# Antibody interface chemistry at ribosomal protein L38e

The target was the archaeal 50S ribosomal protein L38e.

Target sequence: MPIEIHSKEEFLKIAERATECRVKRLKNVVKLKLRTKKYLYTLKVKPEEADEILRNIKVKVVEV

Starting antibody Fv, numbered sequentially along each chain: VH: EVQLVESGGGLVQPGGSLRLSCAASGFTFNYGYFHWVRQAPGKGLEWVASIDLSTGTTSYADSVKGRFTISADTSKNTAYLQMNSLRAEDTAVYYCARELLGGSSSSGGNYRNYWGQGTLVTVSS VL: DIQMTQSPSSLSASVGDRVTITCRASQSIYNALAWYQQKPGKAPKLLIYSADVLQSGVPSRFSGSRSGTDFTLTISSLQPEDFATYYCQQLFKFPWTFGQGTKVEIK

The predicted pose of the binder on its target:
Amino acid sequence: MPIEIHSKEEFLKIAERATECRVKRLKNVVKLKLRTKKYLYTLKVKPEEADEILRNIKVKVVEV
Amino acid sequence: EVQLVESGGGLVQPGGSLRLSCAASGFTFNYGYFHWVRQAPGKGLEWVASIDLSTGTTSYADSVKGRFTISADTSKNTAYLQMNSLRAEDTAVYYCARELLGGSSSSGGNYRNYWGQGTLVTVSS
Amino acid sequence: DIQMTQSPSSLSASVGDRVTITCRASQSIYNALAWYQQKPGKAPKLLIYSADVLQSGVPSRFSGSRSGTDFTLTISSLQPEDFATYYCQQLFKFPWTFGQGTKVEIK
């Protein structure tokens, strides 16, 4: 049961304790999912913002 | 096995035009970015332009806006830089770079960034 | 625009020395910083991305670190092939910006 988050800043903070990030690229939106020990977090962003995030994070990124 | 080959550089007078090409091989993906980065003789690196292959979105440095146009042909895995109204200040080696975000665990992590060897553009007054 | 202030502009060092190069961003870029090595007549080569993640195939004597908006590239024991110019680059937002470069020369 994923927790939806709504900002890049919040996503980047959670990513510091995540073990994996999954990326699903749709036509006009990108879904980013962070797996932490307790929860799965989901962020929907425009492609440009997703790319800014992906240049920032260190955890394993998997395209789905 | 990934290669980027720039072409189209040369000598041109101020006010002239050139079109640079960057052909990528060893890739099968039609997403990610092409970037152009230039380096004037004896100077540092300056970002010029980018295109997001998945959306077609382009971005330009202020120094080239209105004069340069980046485009791509995904069927040829090739990017282009149309340079108009060239100035002496545009003299540089122009590198193309191919950026892929995210990836498989076997391809060297989350970030792949490949560069060509550059093509020289000389704008002489 | 985000300015990247790189220091020093040049340095002289001997084989075996520890070398440290710094970049400061004019605003927060989180971890969106890359380090490049460039030898004369060659394209830049990516060494480090996301501030401290070593690119595949890059020797482990290279490392990166971040403290706030200050970023450091360290070469723990300089080798003859490491004499080059090094650049940092912020990847946080367009326009992308580079530091002005650090030329590492043989003493």

All structures and changes in binding described here were predicted by computation, and none was measured.

## The heavy chain at the target's helix

The first mutant changed heavy-chain aspartate 52 to methionine and was more likely to bind, by the model. In CDR-H2, the aspartate had sat close to the target's Asp51, one negative charge beside another. Methionine instead lay against the target's Pro47 and Glu48, probably trading repulsion for useful packing. This mutant became the current lead.

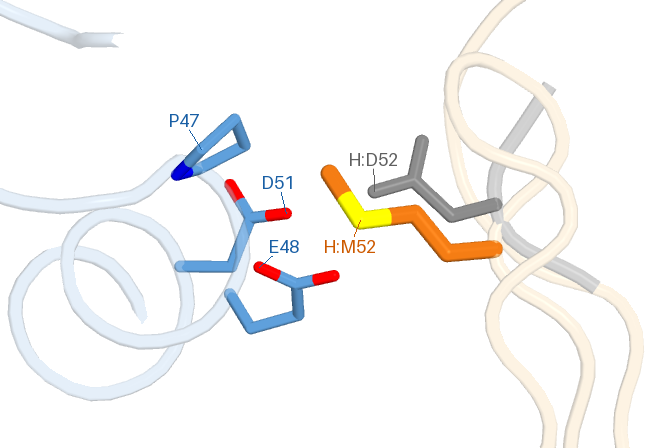
Heavy-chain aspartate 52 to methionine near the target's Pro47, Glu48 and Asp51, with the old side chain gray, the new one orange and target residues blue. Here and below, any dashes link polar atoms that lie close in one sampled model; the text follows the consensus of the predictions, so the two can differ.

Changing heavy-chain leucine 101 to tryptophan, together with light-chain alanine 32 to aspartate, made predicted binding far less likely. Leu101 in CDR-H3 had rested on the target's Asp51 and Arg55, while the backbone of Ala32 in CDR-L1 had hydrogen-bonded to the target's Asn56. The mutant could not be placed reliably, so either the added bulk or the new charge might have been responsible. Neither was kept.

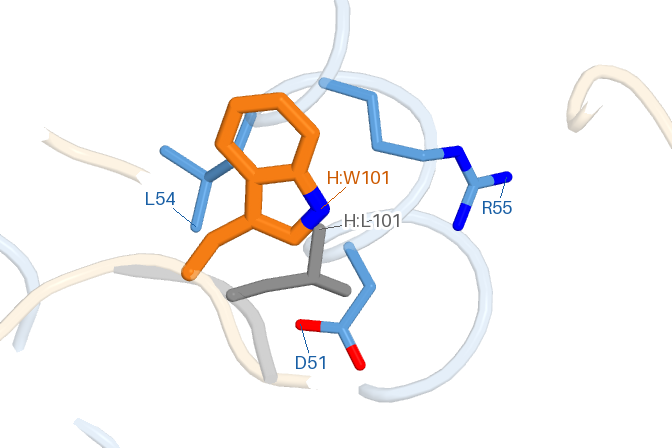
Heavy-chain leucine 101 to tryptophan, with the target's Asp51, Leu54 and Arg55.

With heavy-chain tyrosine 33 changed to leucine, the model judged the antibody much less likely to bind. This CDR-H1 tyrosine had both packed against the target's Asp51 and hydrogen-bonded to it. Leucine preserved the packing but had no polar group to offer, suggesting that nonpolar contact alone was not enough here. Tyrosine stayed.

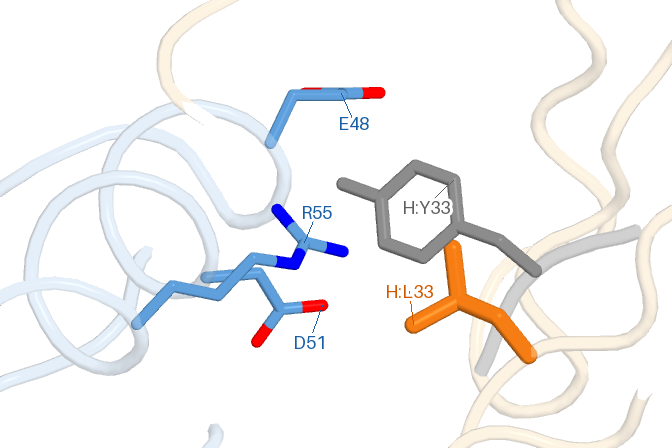
Heavy-chain tyrosine 33 to leucine, with the target's Glu48, Asp51 and Arg55.

## The two ends of the interface

Heavy-chain threonine 57 to aspartate, paired with heavy-chain glycine 103 to serine, left the modelled likelihood of binding about the same. In CDR-H2, aspartate exchanged threonine's hydrogen bond to the target's Glu48 for a meeting of like charges. In CDR-H3, position 103 went from grazing the target's Val61 to backbone pairing with Val61 and Glu63, and heavy-chain Ser106 gained a hydrogen bond to the target's Lys60. Loss and gain may have cancelled, and the current lead stood.

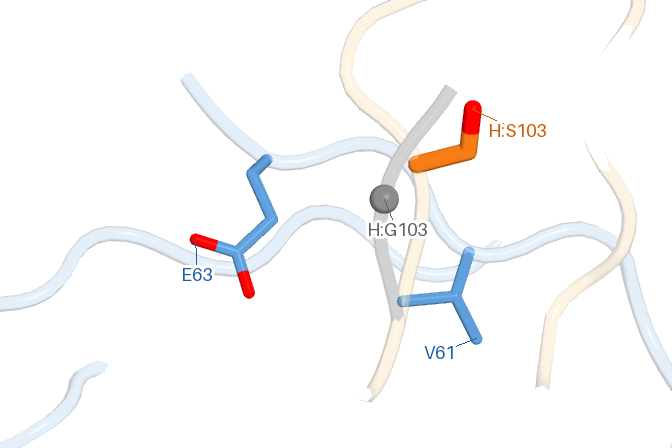
Heavy-chain glycine 103 to serine, with the target's Val61 and Glu63.

The next mutant combined heavy-chain tyrosine 31 to asparagine with light-chain phenylalanine 92 to serine, and the model found it more likely to bind. Heavy-chain position 31, in CDR-H1, had no consistent contact before or after. In CDR-L3, Phe92 had leaned on the target's Lys8, whereas serine only brushed the target's Glu52. These contacts did not explain the gain or show which replacement produced it. Both entered the current lead.

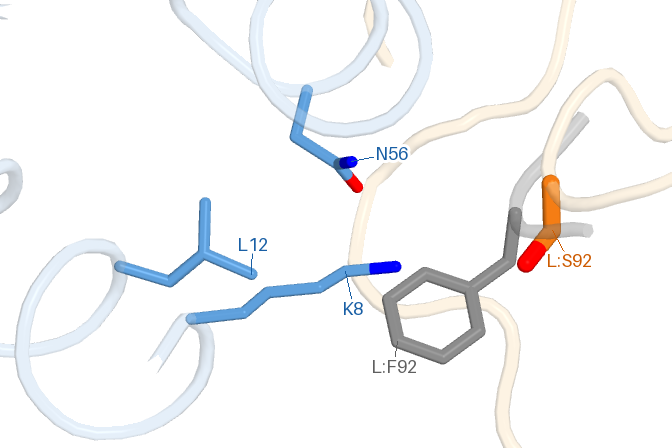
Light-chain phenylalanine 92 to serine, with the target's Lys8, Leu12 and Asn56.

## CDR-H3 and the light chain around the end of the helix

Heavy-chain leucine 101 to glutamate with light-chain asparagine 31 to tryptophan was far less likely to bind, by the model. Glutamate lost leucine's packing on the target's Asp51 and Arg55, perhaps because an acid was unwelcome near Asp51. In CDR-L1, tryptophan still touched the target's Lys58 but gave up asparagine's packing and backbone hydrogen bond at Asn56. The antibody shifted, gaining other contacts with Asn56 while CDR-H2 lost its contact with Pro47 and its hydrogen bond to Glu48. The pair was discarded.

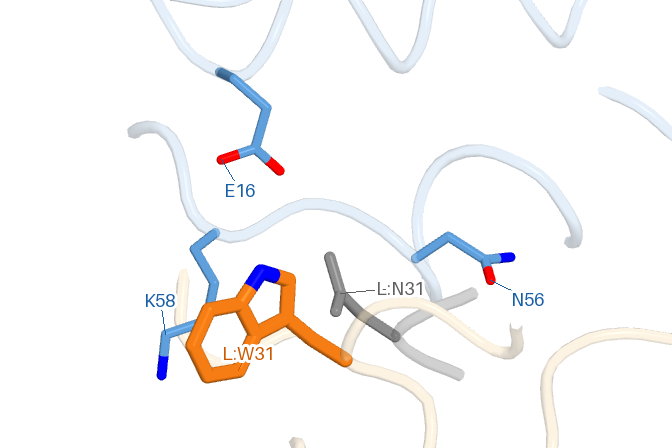
Light-chain asparagine 31 to tryptophan, with the target's Glu16, Asn56 and Lys58.

The predicted chance of binding fell steeply when heavy-chain glutamate 99 to tyrosine was combined with light-chain asparagine 31 to glycine. Glu99 in CDR-H3 had formed a salt bridge with the target's Arg55, which neutral tyrosine could not reproduce. Glycine removed the side chain that had lain against the target's Asn56 and Lys58. No dependable pose emerged to separate these losses, and neither replacement went forward.

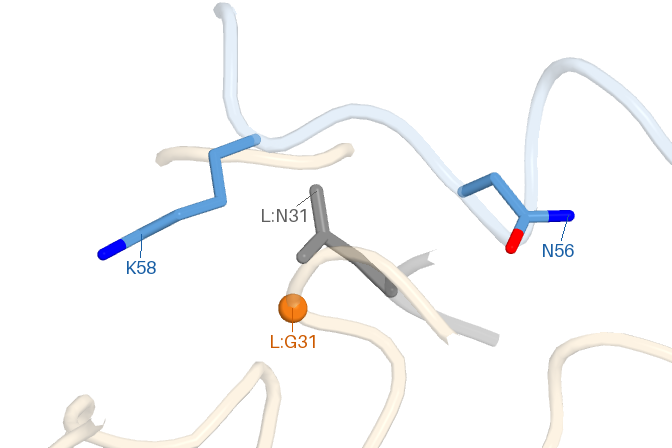
Light-chain asparagine 31 to glycine, with the target's Asn56 and Lys58.

Heavy-chain serine 105 to asparagine made the antibody neither more nor less likely to bind in the model. Neither side chain held a lasting contact with the target, so this spot in CDR-H3 seemed tolerant of a small polar exchange. Light-chain Leu91 slipped off the target's Arg55 at no evident cost. Serine was retained.

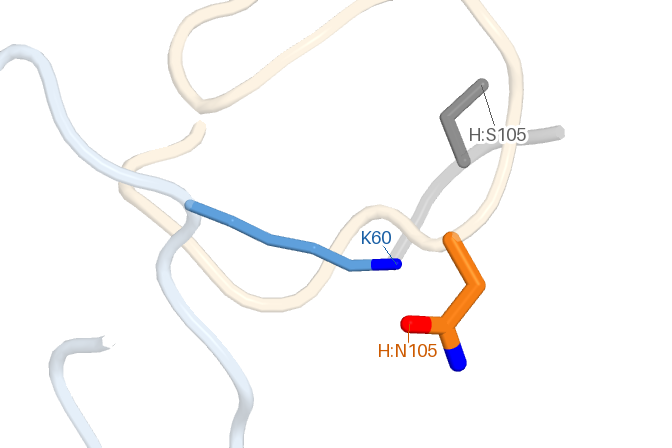
Heavy-chain serine 105 to asparagine near the target's Lys60, with the old binder laid onto the new pose.

A single replacement, light-chain serine 50 to aspartate, made modelled binding much less likely. This CDR-L2 serine had hydrogen-bonded to the backbone of the target's Arg55 and Ile57, where the helix ran into a loop. Backbone carbonyls at a helix end welcome donors, which a hydroxyl supplies and a carboxylate does not. That probably explained why aspartate made only glancing contact. The antibody moved, and new heavy-chain contacts with the target's Leu54, Val59 and Glu63 did not make up for the losses, which included CDR-H2's hold on Pro47 and Glu48. Serine stayed.

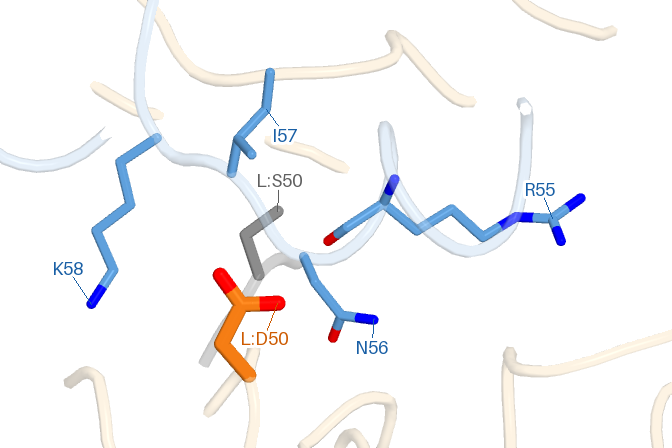
Light-chain serine 50 to aspartate, with the target's Arg55, Asn56, Ile57 and Lys58.

## The target's loop and strand

Heavy-chain asparagine 110 to serine, alongside light-chain serine 92 to threonine, left the predicted odds of binding essentially unchanged. Asn110 in CDR-H3 had hydrogen-bonded to the target's backbone at Ile57, Lys58, Val59 and Val61, and packed against Lys60 and Val61. Serine scarcely reached Val61, but the backbones of heavy-chain Gly103 and Ser105 found the target's Glu63 and Lys60, possibly compensating. Threonine, like serine before it, just skimmed the target's Glu52. The current lead was unchanged.

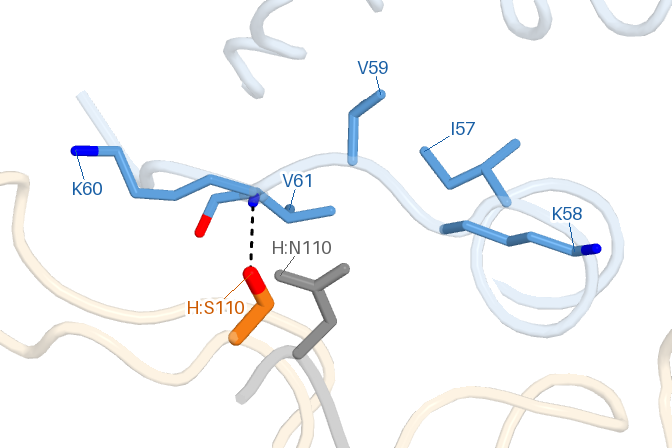
Heavy-chain asparagine 110 to serine, with the target's Ile57, Lys58, Val59, Lys60 and Val61.

## Side chains along the helix

The mutant carrying heavy-chain methionine 52 to arginine and light-chain asparagine 31 to histidine was less likely to bind, by the model. Arginine kept the packing on the target's Pro47 and Glu48 and formed a salt bridge with Asp51, but it also approached the target's positive Arg25. Histidine gained a hydrogen bond to the target's Glu16, while light-chain Ala32 and Ser50 lost theirs to Asn56 and Arg55, respectively. Repulsion or the disturbed backbone bonding may have outweighed the additions, and both replacements were dropped.

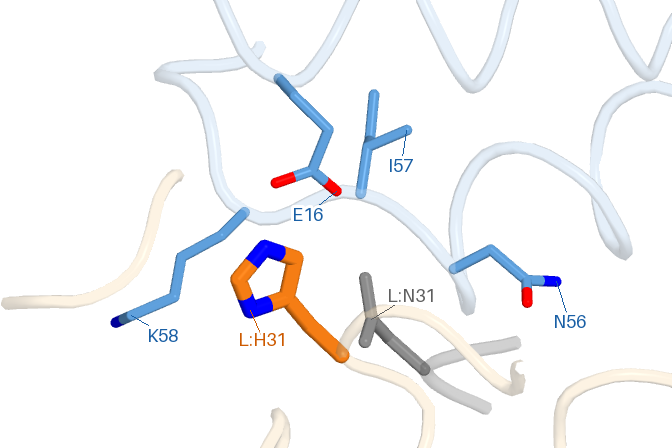
Light-chain asparagine 31 to histidine, with the target's Glu16, Asn56, Ile57 and Lys58.

Heavy-chain tyrosine 33 to lysine sharply lowered the computed likelihood of binding. Lysine made a salt bridge with the target's Asp51, but it lost the ring's packing and brought positive charge close to the target's Arg55. Taken with the leucine mutant, this suggested that the site needed packing and hydrogen bonding from one neutral side chain. Tyrosine again remained.

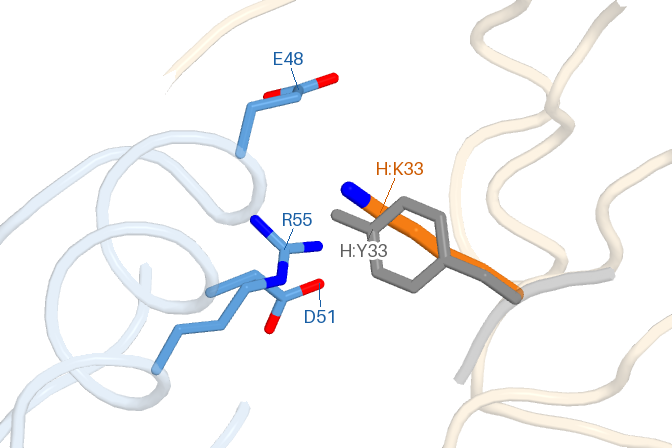
Heavy-chain tyrosine 33 to lysine, with the target's Glu48, Asp51 and Arg55.

When light-chain serine 92 was changed to isoleucine, the model rated binding far less likely. Serine had lightly touched the target's Glu52, and isoleucine was similarly marginal at Glu52 and Asn56, so the contacts hardly explained the drop. Since threonine had been tolerated in a paired mutant, this polar edge might have preferred a small hydroxyl-bearing residue. Serine was kept.

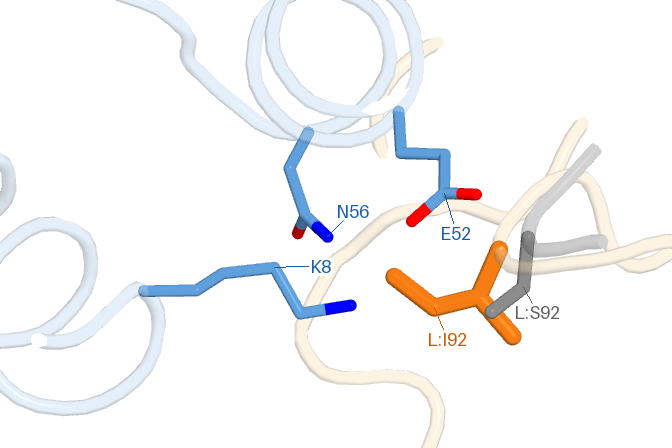
Light-chain serine 92 to isoleucine, with the target's Lys8, Glu52 and Asn56.

## CDR-H3 and its neighboring loops

Heavy-chain glutamate 99 to tryptophan, with heavy-chain asparagine 110 to serine, was also much less likely to bind in the model. The replacements removed the acid that paired with the target's Arg55 and the amide that bonded to its loop backbone, and no trustworthy pose was found. Because Ser110 had been tolerated earlier, suspicion fell on position 99, where tryptophan added bulk and removed charge. The current lead stood.

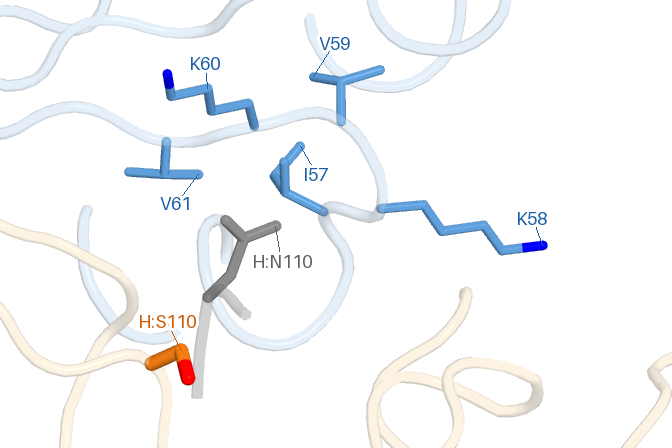
Heavy-chain asparagine 110 to serine, laid onto the earlier design's pose beside the target's Ile57, Lys58, Val59, Lys60 and Val61.

Heavy-chain asparagine 110 to arginine, together with light-chain tryptophan 96 to phenylalanine, made the antibody more likely to bind, by the model. Arginine gave up asparagine's contacts and made no stable ones of its own. Instead, heavy-chain Gly103 and Gly109 gained backbone pairing with the target's strand, at Glu63 and Val61 respectively. In CDR-L3, the smaller ring still lay against the target's Arg55, which gained contact with heavy-chain Tyr33 and lost it with light-chain Leu91. These rearrangements plausibly helped, though neither replacement could be credited alone. The mutant became the current lead.

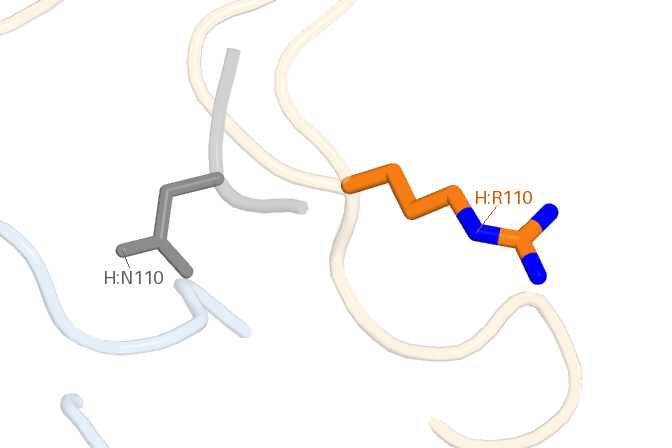
Heavy-chain asparagine 110 to arginine, with the old binder laid onto the new pose and no target residue close enough to be drawn.

Predicted binding was about as likely after heavy-chain asparagine 31 to leucine and heavy-chain glycine 108 to arginine. Asn31 had only grazed the target's Glu63, whereas leucine packed against Glu63 and Arg25, and heavy-chain Phe29 also reached Glu63. Position 108 in CDR-H3 stayed at the fringe of the target's Lys60. Extra packing on this charged edge apparently brought no net benefit, and the pair was not adopted.

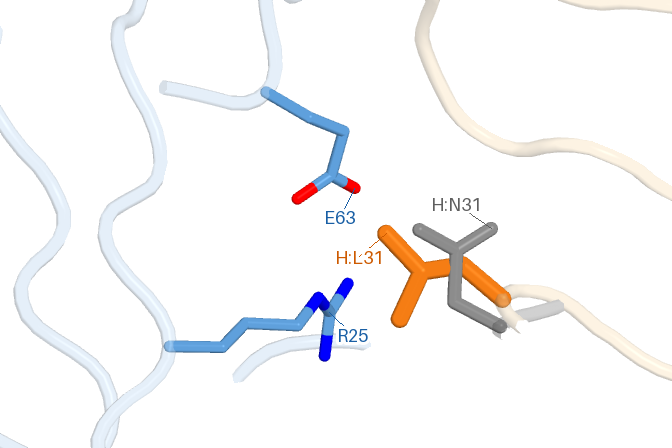
Heavy-chain asparagine 31 to leucine, with the target's Arg25 and Glu63.

Heavy-chain threonine 57 to lysine plus heavy-chain leucine 101 to lysine left the antibody far less likely to bind, by the model. Lys57 exchanged a hydrogen bond for a salt bridge and packing with the target's Glu48. Lys101 touched the target's Leu54 but abandoned Asp51 and Arg55. That loss was the likelier cause, since every mutant lacking Leu101 had fared badly, although each had carried a second replacement. Neither lysine was kept.

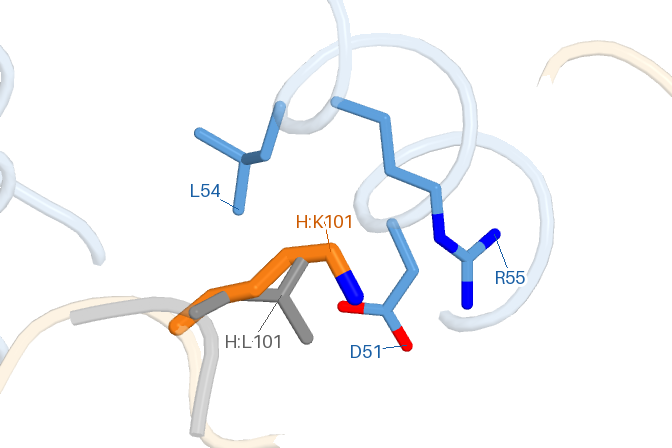
Heavy-chain leucine 101 to lysine, with the target's Asp51, Leu54 and Arg55.

## What the target wanted from a binder

The best design carried heavy-chain Asn31, Met52 and Arg110 with light-chain Ser92 and Phe96. By the model, it was far more likely to bind than the starting antibody, and its interface was predicted with confidence.

Final sequence: VH: EVQLVESGGGLVQPGGSLRLSCAASGFTFNNGYFHWVRQAPGKGLEWVASIMLSTGTTSYADSVKGRFTISADTSKNTAYLQMNSLRAEDTAVYYCARELLGGSSSSGGRYRNYWGQGTLVTVSS VL: DIQMTQSPSSLSASVGDRVTITCRASQSIYNALAWYQQKPGKAPKLLIYSADVLQSGVPSRFSGSRSGTDFTLTISSLQPEDFATYYCQQLSKFPFTFGQGTKVEIK

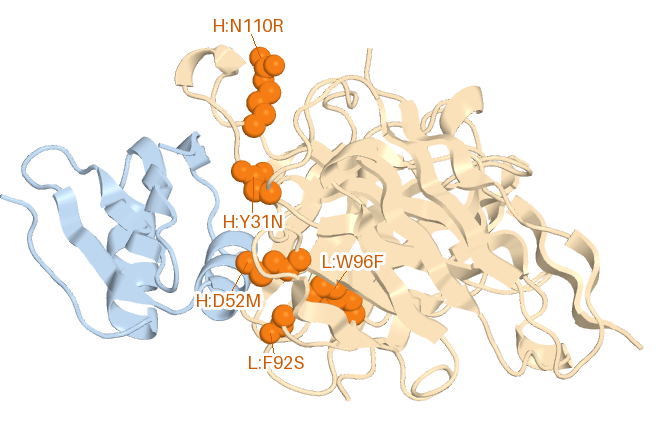
The whole final complex, with the target pale blue, the binder pale orange and side chains that differ from the start as orange spheres.

The predictions favored an interface centered on the target's Asp51, Arg55 and Asn56. On the heavy chain, that meant a hydrogen-bonding aromatic at 33, a neutral packing residue such as methionine at 52 and, on evidence from paired mutants, an acid at 99 and leucine at 101. On the light chain, it meant a small hydrogen-bond donor at 50, an aromatic at 96 against Arg55, and Asn31 and Ala32 beside Asn56. Light-chain Asp52 maintained an untested salt bridge to the target's Lys58, while the target's strand was held by CDR-H3 backbone with no steady contact from heavy-chain position 110.

The predictions disfavored an acid at heavy-chain 52 or light-chain 50, isoleucine at light-chain 92 and, less certainly, bulky aromatics at heavy-chain 99 or 101. They also argued against adding positive charge merely to make a salt bridge, because the acids on this target lay close to its arginines.